# An antibody Fv against a Treponema XRE-family helix-turn-helix regulator

The starting design is an antibody Fv directed at a Treponema transcriptional regulator that contains an XRE-family helix-turn-helix domain. All structures and binding effects described here come from model predictions, and experiments might show something different.

Target sequence: MEETMGDRIARLMKAKNLSQKEFAQAIESTEASVSRYLSNAREPGAKVLVKIANVLGVTVDEIVGKEDESDFSAEFPRIKLLLARNSKIITNEQKKEIINALLTDSTEDSGETF

Starting design: VH: QVQLQQSGPRLVRPSQTLSLTCAISGDSVSNSKVLWSWIRQSPSRGLEWLGRTYWNRKWINDYAVSVKSRITVNPDTSRNQFTLQLNSVTPEDTALYYCARTTTSPGAFDIWGQGTLVTVSS VL: QSALTQPASVSGSPGQSITISCTGTSSEMADDEGVSWYQQHPDKAPKVLLYEVSERASGVSSRFSGSKSGNTASLTISGLQAEDQADYHCSSEGTKEPAVFGGGTKLTVL

The two are predicted to dock like this:
């Protein structure tokens, strides 16, 4: 039985001895939203994921994990949503890196500041 | 193509239990990426979310505060459906009842049943 | 009961643009909270138009657009057509319930 994103967040919160109230405050969210993230009723958006990772002292990748690798059709809407939610803060260099990662299976640095 | 088909009686007497069924095709009631809700609509209160069931390592239920003491939402994996039970109904429970699906991302009600008008009357 | 506030009715002529507002609390309309919009024709179930404030559901015309500023989300319908005549509902997450709805707006196309 695989650990879900909510399970990973809950486990890491317990390791840091954080209550839901303390955690909500730390990530600048509400206890209602935290409860929904922990129960997998709603996935956190990209801004919230970064705050969660910072508070728990892990990377976003450690929180997101690998879920259902055999069904990319389930993951595509999530990736699209992350990009749309953060379109104002994602730099053009970051956009190019994301596009390059999708087009190749190797890392390419083709950054452009601004 | 996911479809939700509702069934259940349309007339219920006060103090009795309102029971409705939502049959799912094209998806599984145990799909861990979706949640299954009941929503009702009346002229006085508009659309009102009532409760849900979903699979997250175990079955989880959430219920609206206004009906929490009277409502049960149950999944049925063998028939691929979920049900609404609302106890001790009054005429204020007269409404058009919908079942609906939400995904965990983006979190909108993307599939709705056809609706069942339930009248609570003596 | 917490509910989002919508105007009861709006009207417009074919070809015009109209906007329907949806106002909630600061928590319901926080920057990280999504708003969804539903179209409901008479005797039909609601149909999702927009989610996450501005993302169109599959098959929804680009004439429908959404935005949010402060505690108010807006649905804009451009190039009004007769078939746009319907009820429109907004929804977001509430503090006590995972979904709260606006009271609905009846759009009349004259």
């Amino acid at each position: 039985m695989e650990e879900t994103m909510g399970d990973r967040i809950a486990r890491l919160m317990k390791a840091k001895n954080l209550s839901q109230k303390e955690f909500a405050q730390a990530i600048e969210s509400t206890e209602a939203s935290v409860s929904r993230y922990l129960s997998n009723a709603r996935e956190p958006g990209a801004k919230v994921l970064v705050k969660i990772a910072n508070v728990l002292g892990v990377t976003v990748d450690e929180i997101v994990g690998k879920e259902d690798e055999s069904d990319f059709s389930a993951e595509f809407p999530r990736i699209k949503l992350l990009l749309a939610r953060n379109s104002k803060i994602i730099t053009n260099e970051q956009k190019k890196e994301i596009i390059n990662a999708l087009l190749t299976d190797s890392t390419e640095d083709s950054g452009e500041t601004f | 193509q996911v479809q939700l088909q509702q069934s259940g009686p349309r007339l219920v007497r006060p103090s009795q239990t309102l029971s409705l069924t939502c049959a799912i095709s094209g998806d599984s009631v145990s799909n861990s990426k979706v949640l299954w809700s009941w929503i009702r609509q009346s002229p006085s209160r508009g659309l009102e979310w009532l409760g849900r069931t979903y699979w997250n390592r175990k079955w989880i239920n959430d219920y609206a505060v206004s009906v929490k003491s009277r409502i049960t939402v149950n999944p049925d994996t063998s028939r691929n459906q979920f049900t609404l039970q609302l106890n001790s109904v009054t005429p204020e429970d007269t409404a058009l009842y919908y079942c609906a699906r939400t995904t965990t991302s983006p979190g909108a009600f993307d599939i709705w049943g056809q609706g069942t008008l339930v009248t609570v009357s003596s | 009961q917490s509910a989002l506030t919508q105007p009861a009715s709006v009207s417009g002529s074919p070809g015009q643009s109209i906007t329907i507002s949806c106002t909630g609390t600061s928590s319901e309309m926080a920057d990280d909270e999504g708003v969804s919009w539903y179209q409901q024709h008479p005797d039909k179930a609601p149909k999702v138009l927009l989610y996450e404030v501005s993302e169109r559901a599959s098959g929804v015309s680009s004439r429908f657009s959404g935005s949010k500023s402060g505690n108010t989300a807006s649905l804009t319908i451009s190039g009004l057509q007769a078939e746009d005549q319907a009820d429109y509902h907004c929804s977001s997450e509430g503090t006590k319930e995972p979904a709260v709805f606006g009271g609905g707006t009846k759009l009349t196309v004259l």

Numbering is sequential along each chain rather than by an antibody scheme. Binder residues are marked heavy or light, and all others belong to the target.

The Fv sits over target Arg36 and the loop from Asn40 to Glu43. Heavy Leu35, heavy Tyr54 and heavy Thr104 surround Ala41, while CDR-H2 hydrogen-bonds to Ser39 and Asn40. Light Glu93 forms salt bridges with Arg36 and Arg42, and light Glu52 also pairs with Arg42.

## The Ala41 patch and its charged surroundings

Heavy R57K/S105Y gives a predicted gain over the starting design and becomes the reference, the best design so far, on which new variants are built and judged. Heavy Lys57 keeps the arginine's salt bridge to Asp7 but not its contact with Met1. In CDR-H3, heavy Tyr105 lies against Glu43, as the serine does, and also reaches Arg78. The added surface may help, although neither substitution is tested alone.

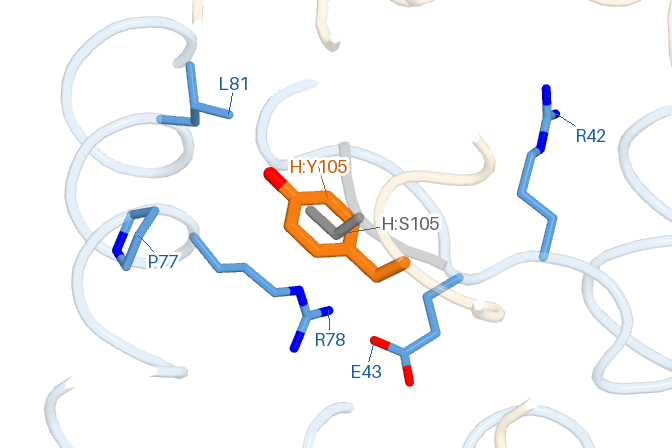
Heavy S105Y, with the old side chain in gray, the new one in orange and target residues including Glu43 and Arg78 in blue. In every panel, a dashed line is a polar contact in that particular model; a bond that most other predictions lack is treated as absent in the text.

With light E93Q in CDR-L3, computed binding goes down. Glutamine still touches and hydrogen-bonds to Arg36, but the salt bridges to Arg36 and Arg42 disappear. Because the side chains are similar in size, charge is the likely cause.

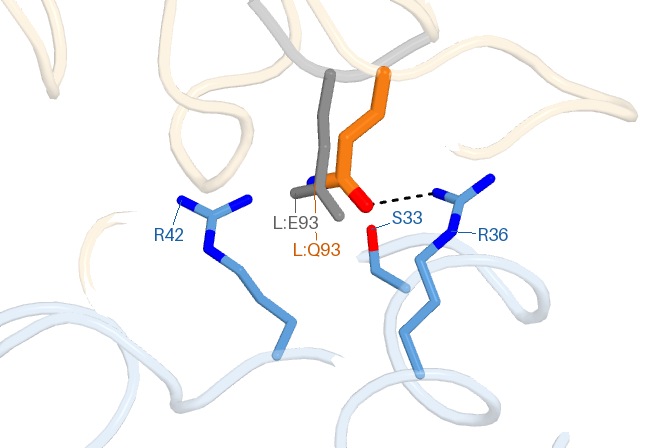
Light E93Q with target Ser33, Arg36 and Arg42.

Heavy L35M in CDR-H1 produces a large predicted loss. Leucine rests against Ala41, whereas the methionine variant cannot be placed reliably on the target. A compact, branched side chain may fit this patch better than a long, flexible one.

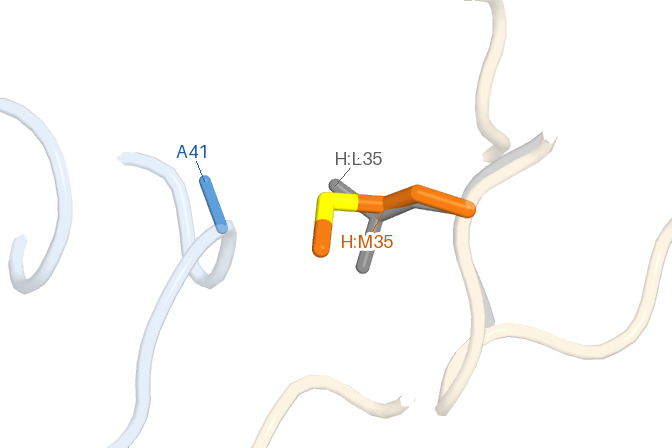
Heavy L35M with target Ala41.

## CDR-L1 and the rim of the target loop

Light D31N makes the modelled interaction much stronger and is carried forward. The aspartate only grazes Lys47, and the asparagine is similarly loose beside Ser33, Tyr37 and Arg42. Light Thr95 gains contact with Ala32, while light Asp32 leaves Val48, and Arg36 loses its bonds to light Glu93 and light Glu97. These contacts do not explain the gain, which may reflect removing a charge from the very acidic CDR-L1.

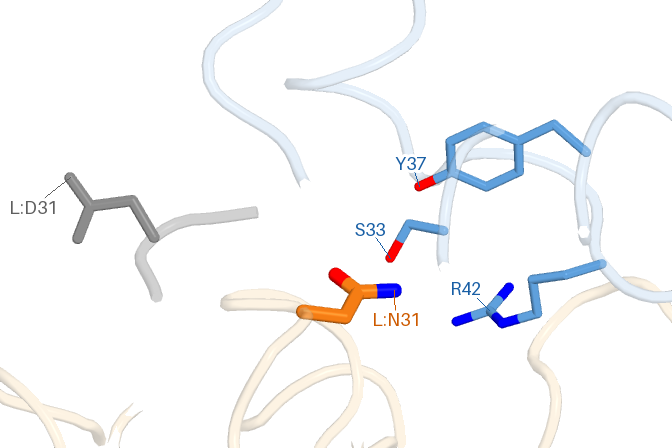
Light D31N near target Ser33, Tyr37 and Arg42, with the earlier binder superposed on the new pose.

For heavy N56Q/light E33D, predicted binding is much weaker. Heavy Asn56 hydrogen-bonds to Asn40 and the Ser39 backbone, whereas the longer glutamine bonds to the Asn40 backbone, and heavy Tyr54 also releases Ser39. The shorter light Asp33 loses the glutamate's bond to the Gly45 backbone. Side-chain length may matter at either site.

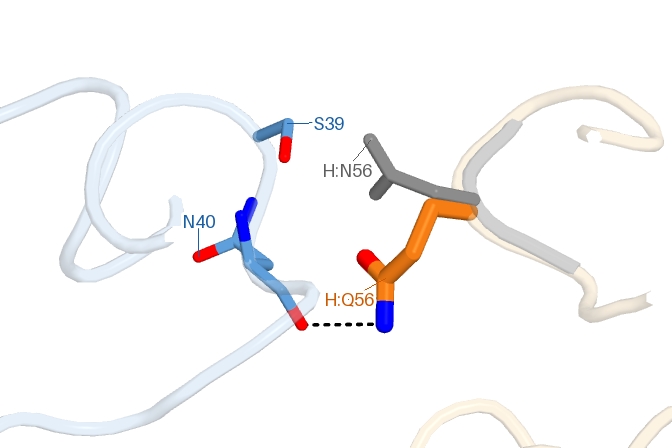
Heavy N56Q near target Ser39 and Asn40, with the earlier binder superposed on the new pose.

Heavy Y105F/light P98Y sharply reduces predicted binding. Heavy Tyr105 touches only Glu43 in the current reference, while phenylalanine adds Pro77, Arg78 and Leu81. Light Tyr98 leans on Arg36, which the proline scarcely reaches, but heavy Asn56 loses its hydrogen bond to Asn40. More packing is evidently not enough, and either substitution could be responsible.

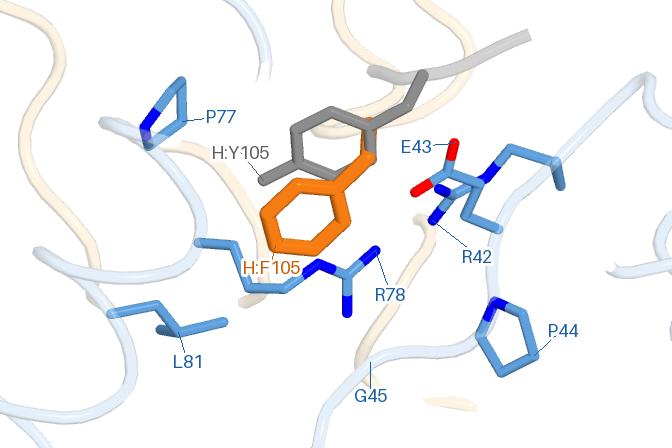
Heavy Y105F with target residues including Glu43, Pro77, Arg78 and Leu81.

Light N31D/T95L brings a predicted loss. The restored aspartate replaces the asparagine's loose contacts with a hydrogen bond to Ser29, and leucine gives up the threonine's close contact with Ala32. Arg42 switches its salt bridge from light Glu52 to light Glu33. The result fits the earlier preference for light Asn31, though the leucine may contribute.

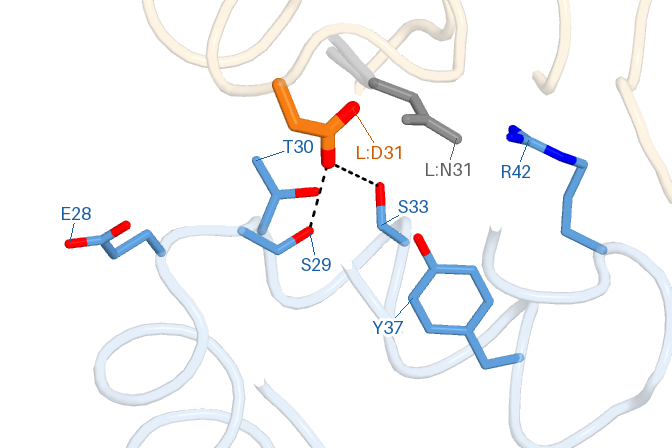
Light N31D with target residues including Ser29, Ser33, Tyr37 and Arg42.

## Around Ser39, Ala41 and the two arginines

With heavy L35D/P106D, computed binding goes down steeply. Heavy Asp35 trades nonpolar contact with Ala41 for a salt bridge to Arg36, and heavy Asp106 lacks the proline's backbone hydrogen bond to Arg42. The Fv shifts, loosening CDR-H3 from Glu43 and bringing light Asp32 near the like-charged Glu28. The new salt bridge appears to be poor compensation.

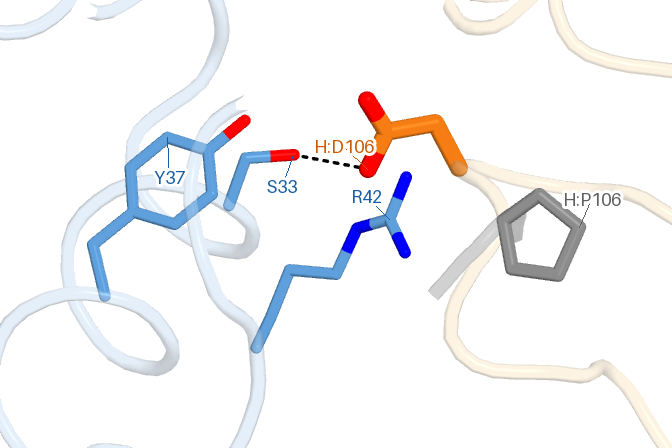
Heavy P106D near target Ser33, Tyr37 and Arg42, with the earlier binder superposed on the new pose.

Heavy Y54V/light E97T leads to a large predicted loss. In the reference, heavy Tyr54 hydrogen-bonds to Ser39 and covers Ala41, while light Glu97 only brushes Arg36. Valine may be too short and nonpolar to replace the tyrosine, but the variant has no dependable structure in which to check this.

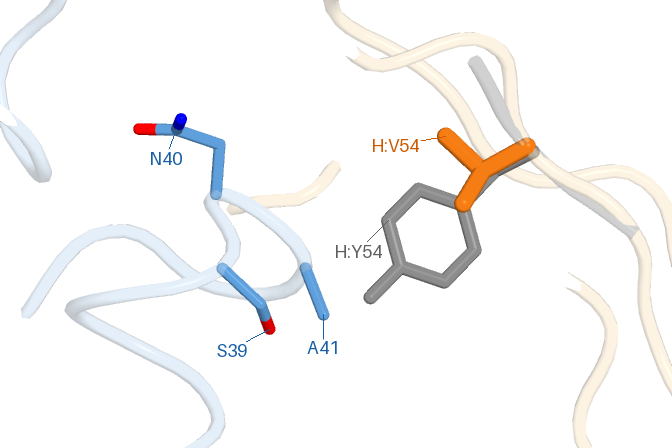
Heavy Y54V near target Ser39, Asn40 and Ala41, with the variant superposed on the earlier pose.

In heavy R52Y/light E33V, the modelled interaction gets weaker. Tyrosine removes a positive charge close to Arg36 but makes only glancing contact with Ala41. Valine loses the glutamate's bond to the Gly45 backbone and finds no lasting partner, and light Thr95 leaves Ala32. These losses may outweigh any relief of repulsion.

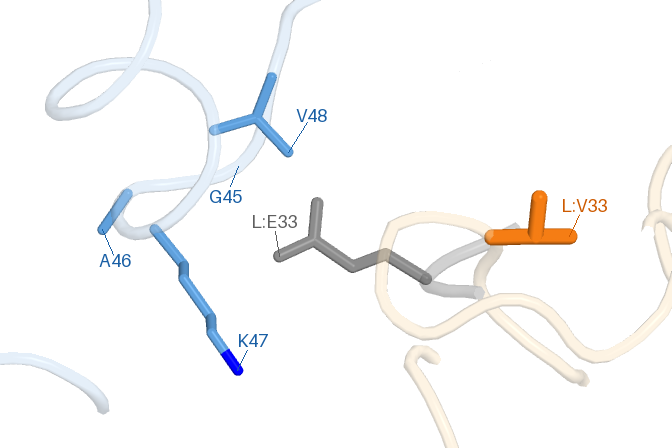
Light E33V with target Gly45, Ala46, Lys47 and Val48.

Heavy Y54R/light G34S leaves predicted binding essentially unchanged and is not retained. Arginine preserves the tyrosine's contacts with Ser39 and Ala41 and adds a bond to the Ser39 backbone, suggesting that another long side chain with a polar end can serve here. Light Ser34 hydrogen-bonds to Arg42, which the glycine hardly meets, while light Glu93 loses its packing there.

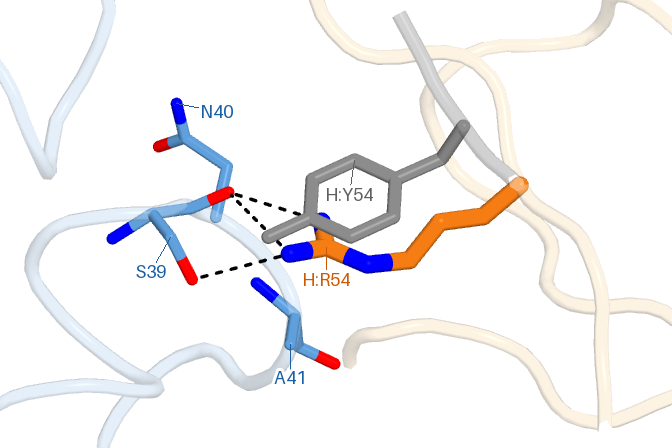
Heavy Y54R with target Ser39, Asn40 and Ala41.

Light E93Y/G94Y makes predicted binding far weaker. The reference uses light Glu93 for a salt bridge to Arg42 and the light Gly94 backbone for a hydrogen bond to Arg36. The variant's placement is uncertain, so lost charge and crowding by the rings are only plausible explanations.

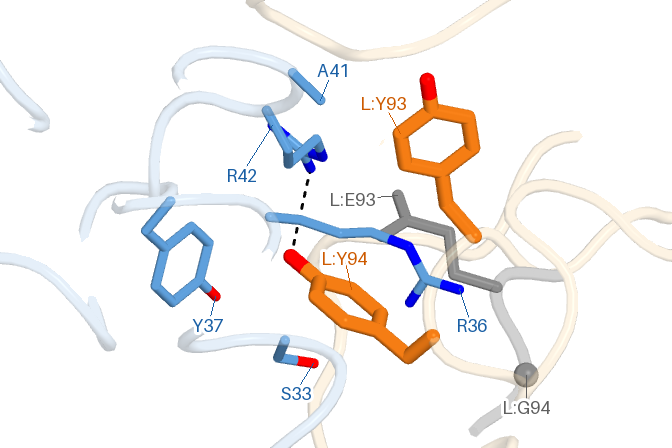
Light E93Y/G94Y with target residues including Arg36, Tyr37 and Arg42.

Heavy K57Y/Y105D greatly weakens the modelled interaction, and no reliable binding mode emerges. Tyrosine cannot reproduce the lysine's salt bridge to Asp7, and aspartate would put a negative charge where the ring of heavy Tyr105 meets Glu43. Either could account for the loss.

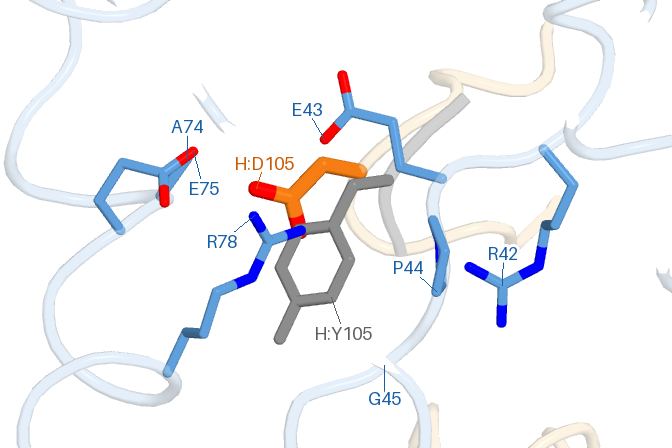
Heavy Y105D near target Glu43, Glu75 and Arg78, with the variant superposed on the earlier pose.

With light E93D, computed binding stays about level, and the reference keeps its glutamate. Aspartate retains the Arg42 salt bridge and adds one to Arg36, while light Asn31 gains bonds to Ser29 and Ser33. Against this, Arg42 loses packing at the substituted site and its bond to heavy Pro106. Alongside the glutamine variant, this suggests that charge matters more than length here.

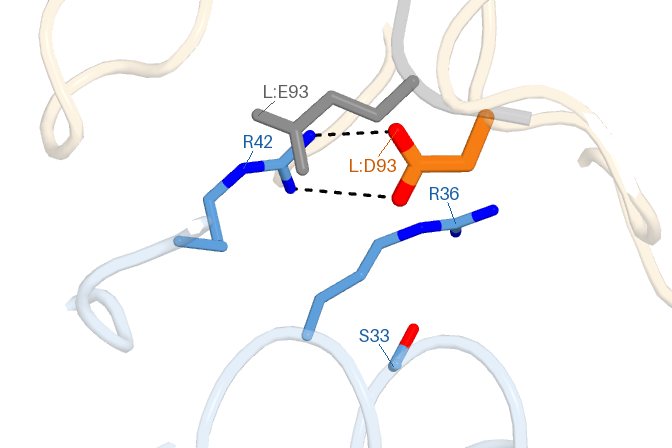
Light E93D with target Ser33, Arg36 and Arg42.

## CDR-H3 along Asn40 to Glu43

Heavy T104N/light E97D improves predicted binding, and both substitutions enter the reference. Asparagine keeps the threonine's backbone pairing with Glu43 but exchanges its other bonds to Arg42 and Glu43 for bonds to the Asn40 side chain and backbone. Asn40 also gains heavy Ser32 as a hydrogen-bond partner and loses heavy Asn56. Light Asp97, like the glutamate, only skims Arg36. The contacts point toward the heavy substitution, but no variant isolates it.

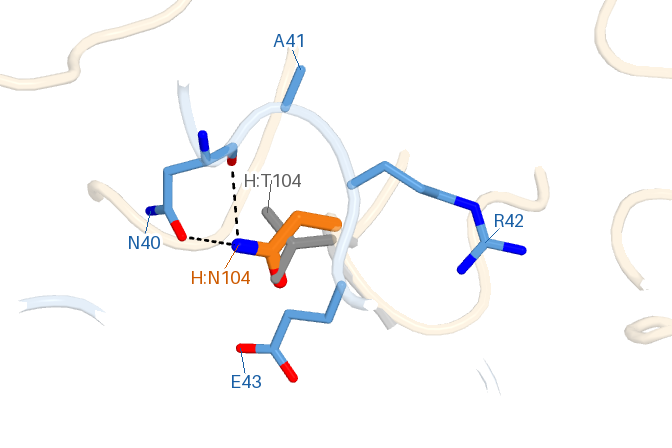
Heavy T104N with target Asn40, Ala41, Arg42 and Glu43.

Heavy N104T/Y105S, which restores the starting CDR-H3, causes a large predicted loss. Threonine regains its earlier bonds, but Asn40 loses those from heavy Asn104 and heavy Ser32. Serine still touches Glu43 yet lacks the tyrosine's reach to Pro77. The loss exceeds the preceding gain, suggesting that the tyrosine contributes.

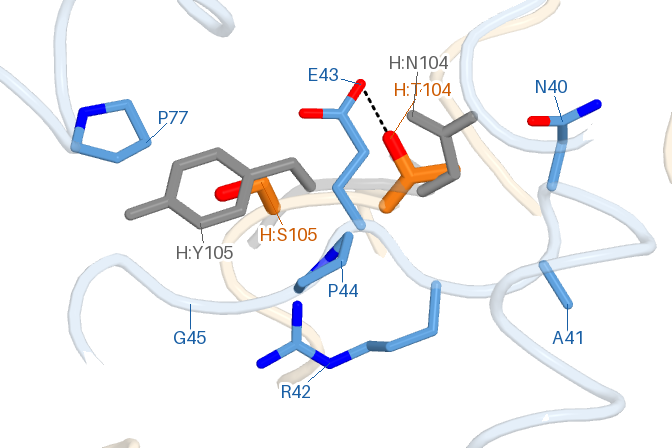
Heavy N104T/Y105S with target residues including Asn40, Arg42, Glu43 and Pro77.

## The interface as a whole

The best design overall carries heavy R57K/T104N/S105Y and light D31N/E97D. Its predicted binding is much stronger than that of the starting design, and its interface is modelled with confidence.

Final design: VH: QVQLQQSGPRLVRPSQTLSLTCAISGDSVSNSKVLWSWIRQSPSRGLEWLGRTYWNKKWINDYAVSVKSRITVNPDTSRNQFTLQLNSVTPEDTALYYCARTTNYPGAFDIWGQGTLVTVSS VL: QSALTQPASVSGSPGQSITISCTGTSSEMANDEGVSWYQQHPDKAPKVLLYEVSERASGVSSRFSGSKSGNTASLTISGLQAEDQADYHCSSEGTKDPAVFGGGTKLTVL

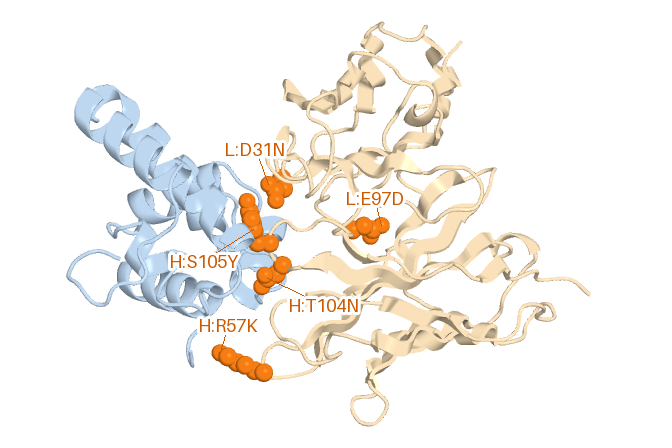
The final complex, with the target in pale blue, the binder in pale orange and side chains that differ from the start as orange spheres.

The predictions favor a heavy chain that follows the target closely from Ser39 to Glu43. This means heavy Leu35 against Ala41, a long side chain with a polar end at heavy 54, and heavy Asn56 and heavy Pro106 for hydrogen bonds. Heavy Asn104 at Asn40, heavy Tyr105 over Glu43 and Pro77, and a positive charge at heavy 57 facing Asp7 complete this side. Except for the leucine, these preferences rest on paired substitutions.

On the light chain, the predictions favor an acidic residue at position 93 facing Arg42, neutral asparagine over aspartate at position 31 and, less certainly, a glutamate at position 33 long enough to reach the Gly45 backbone. They disfavor replacing heavy Leu35, as well as variants that put aspartate at heavy 105 or 106 or tyrosines into CDR-L3. Added contacts alone do not ensure a predicted gain, especially when existing hydrogen bonds to the target loop are lost.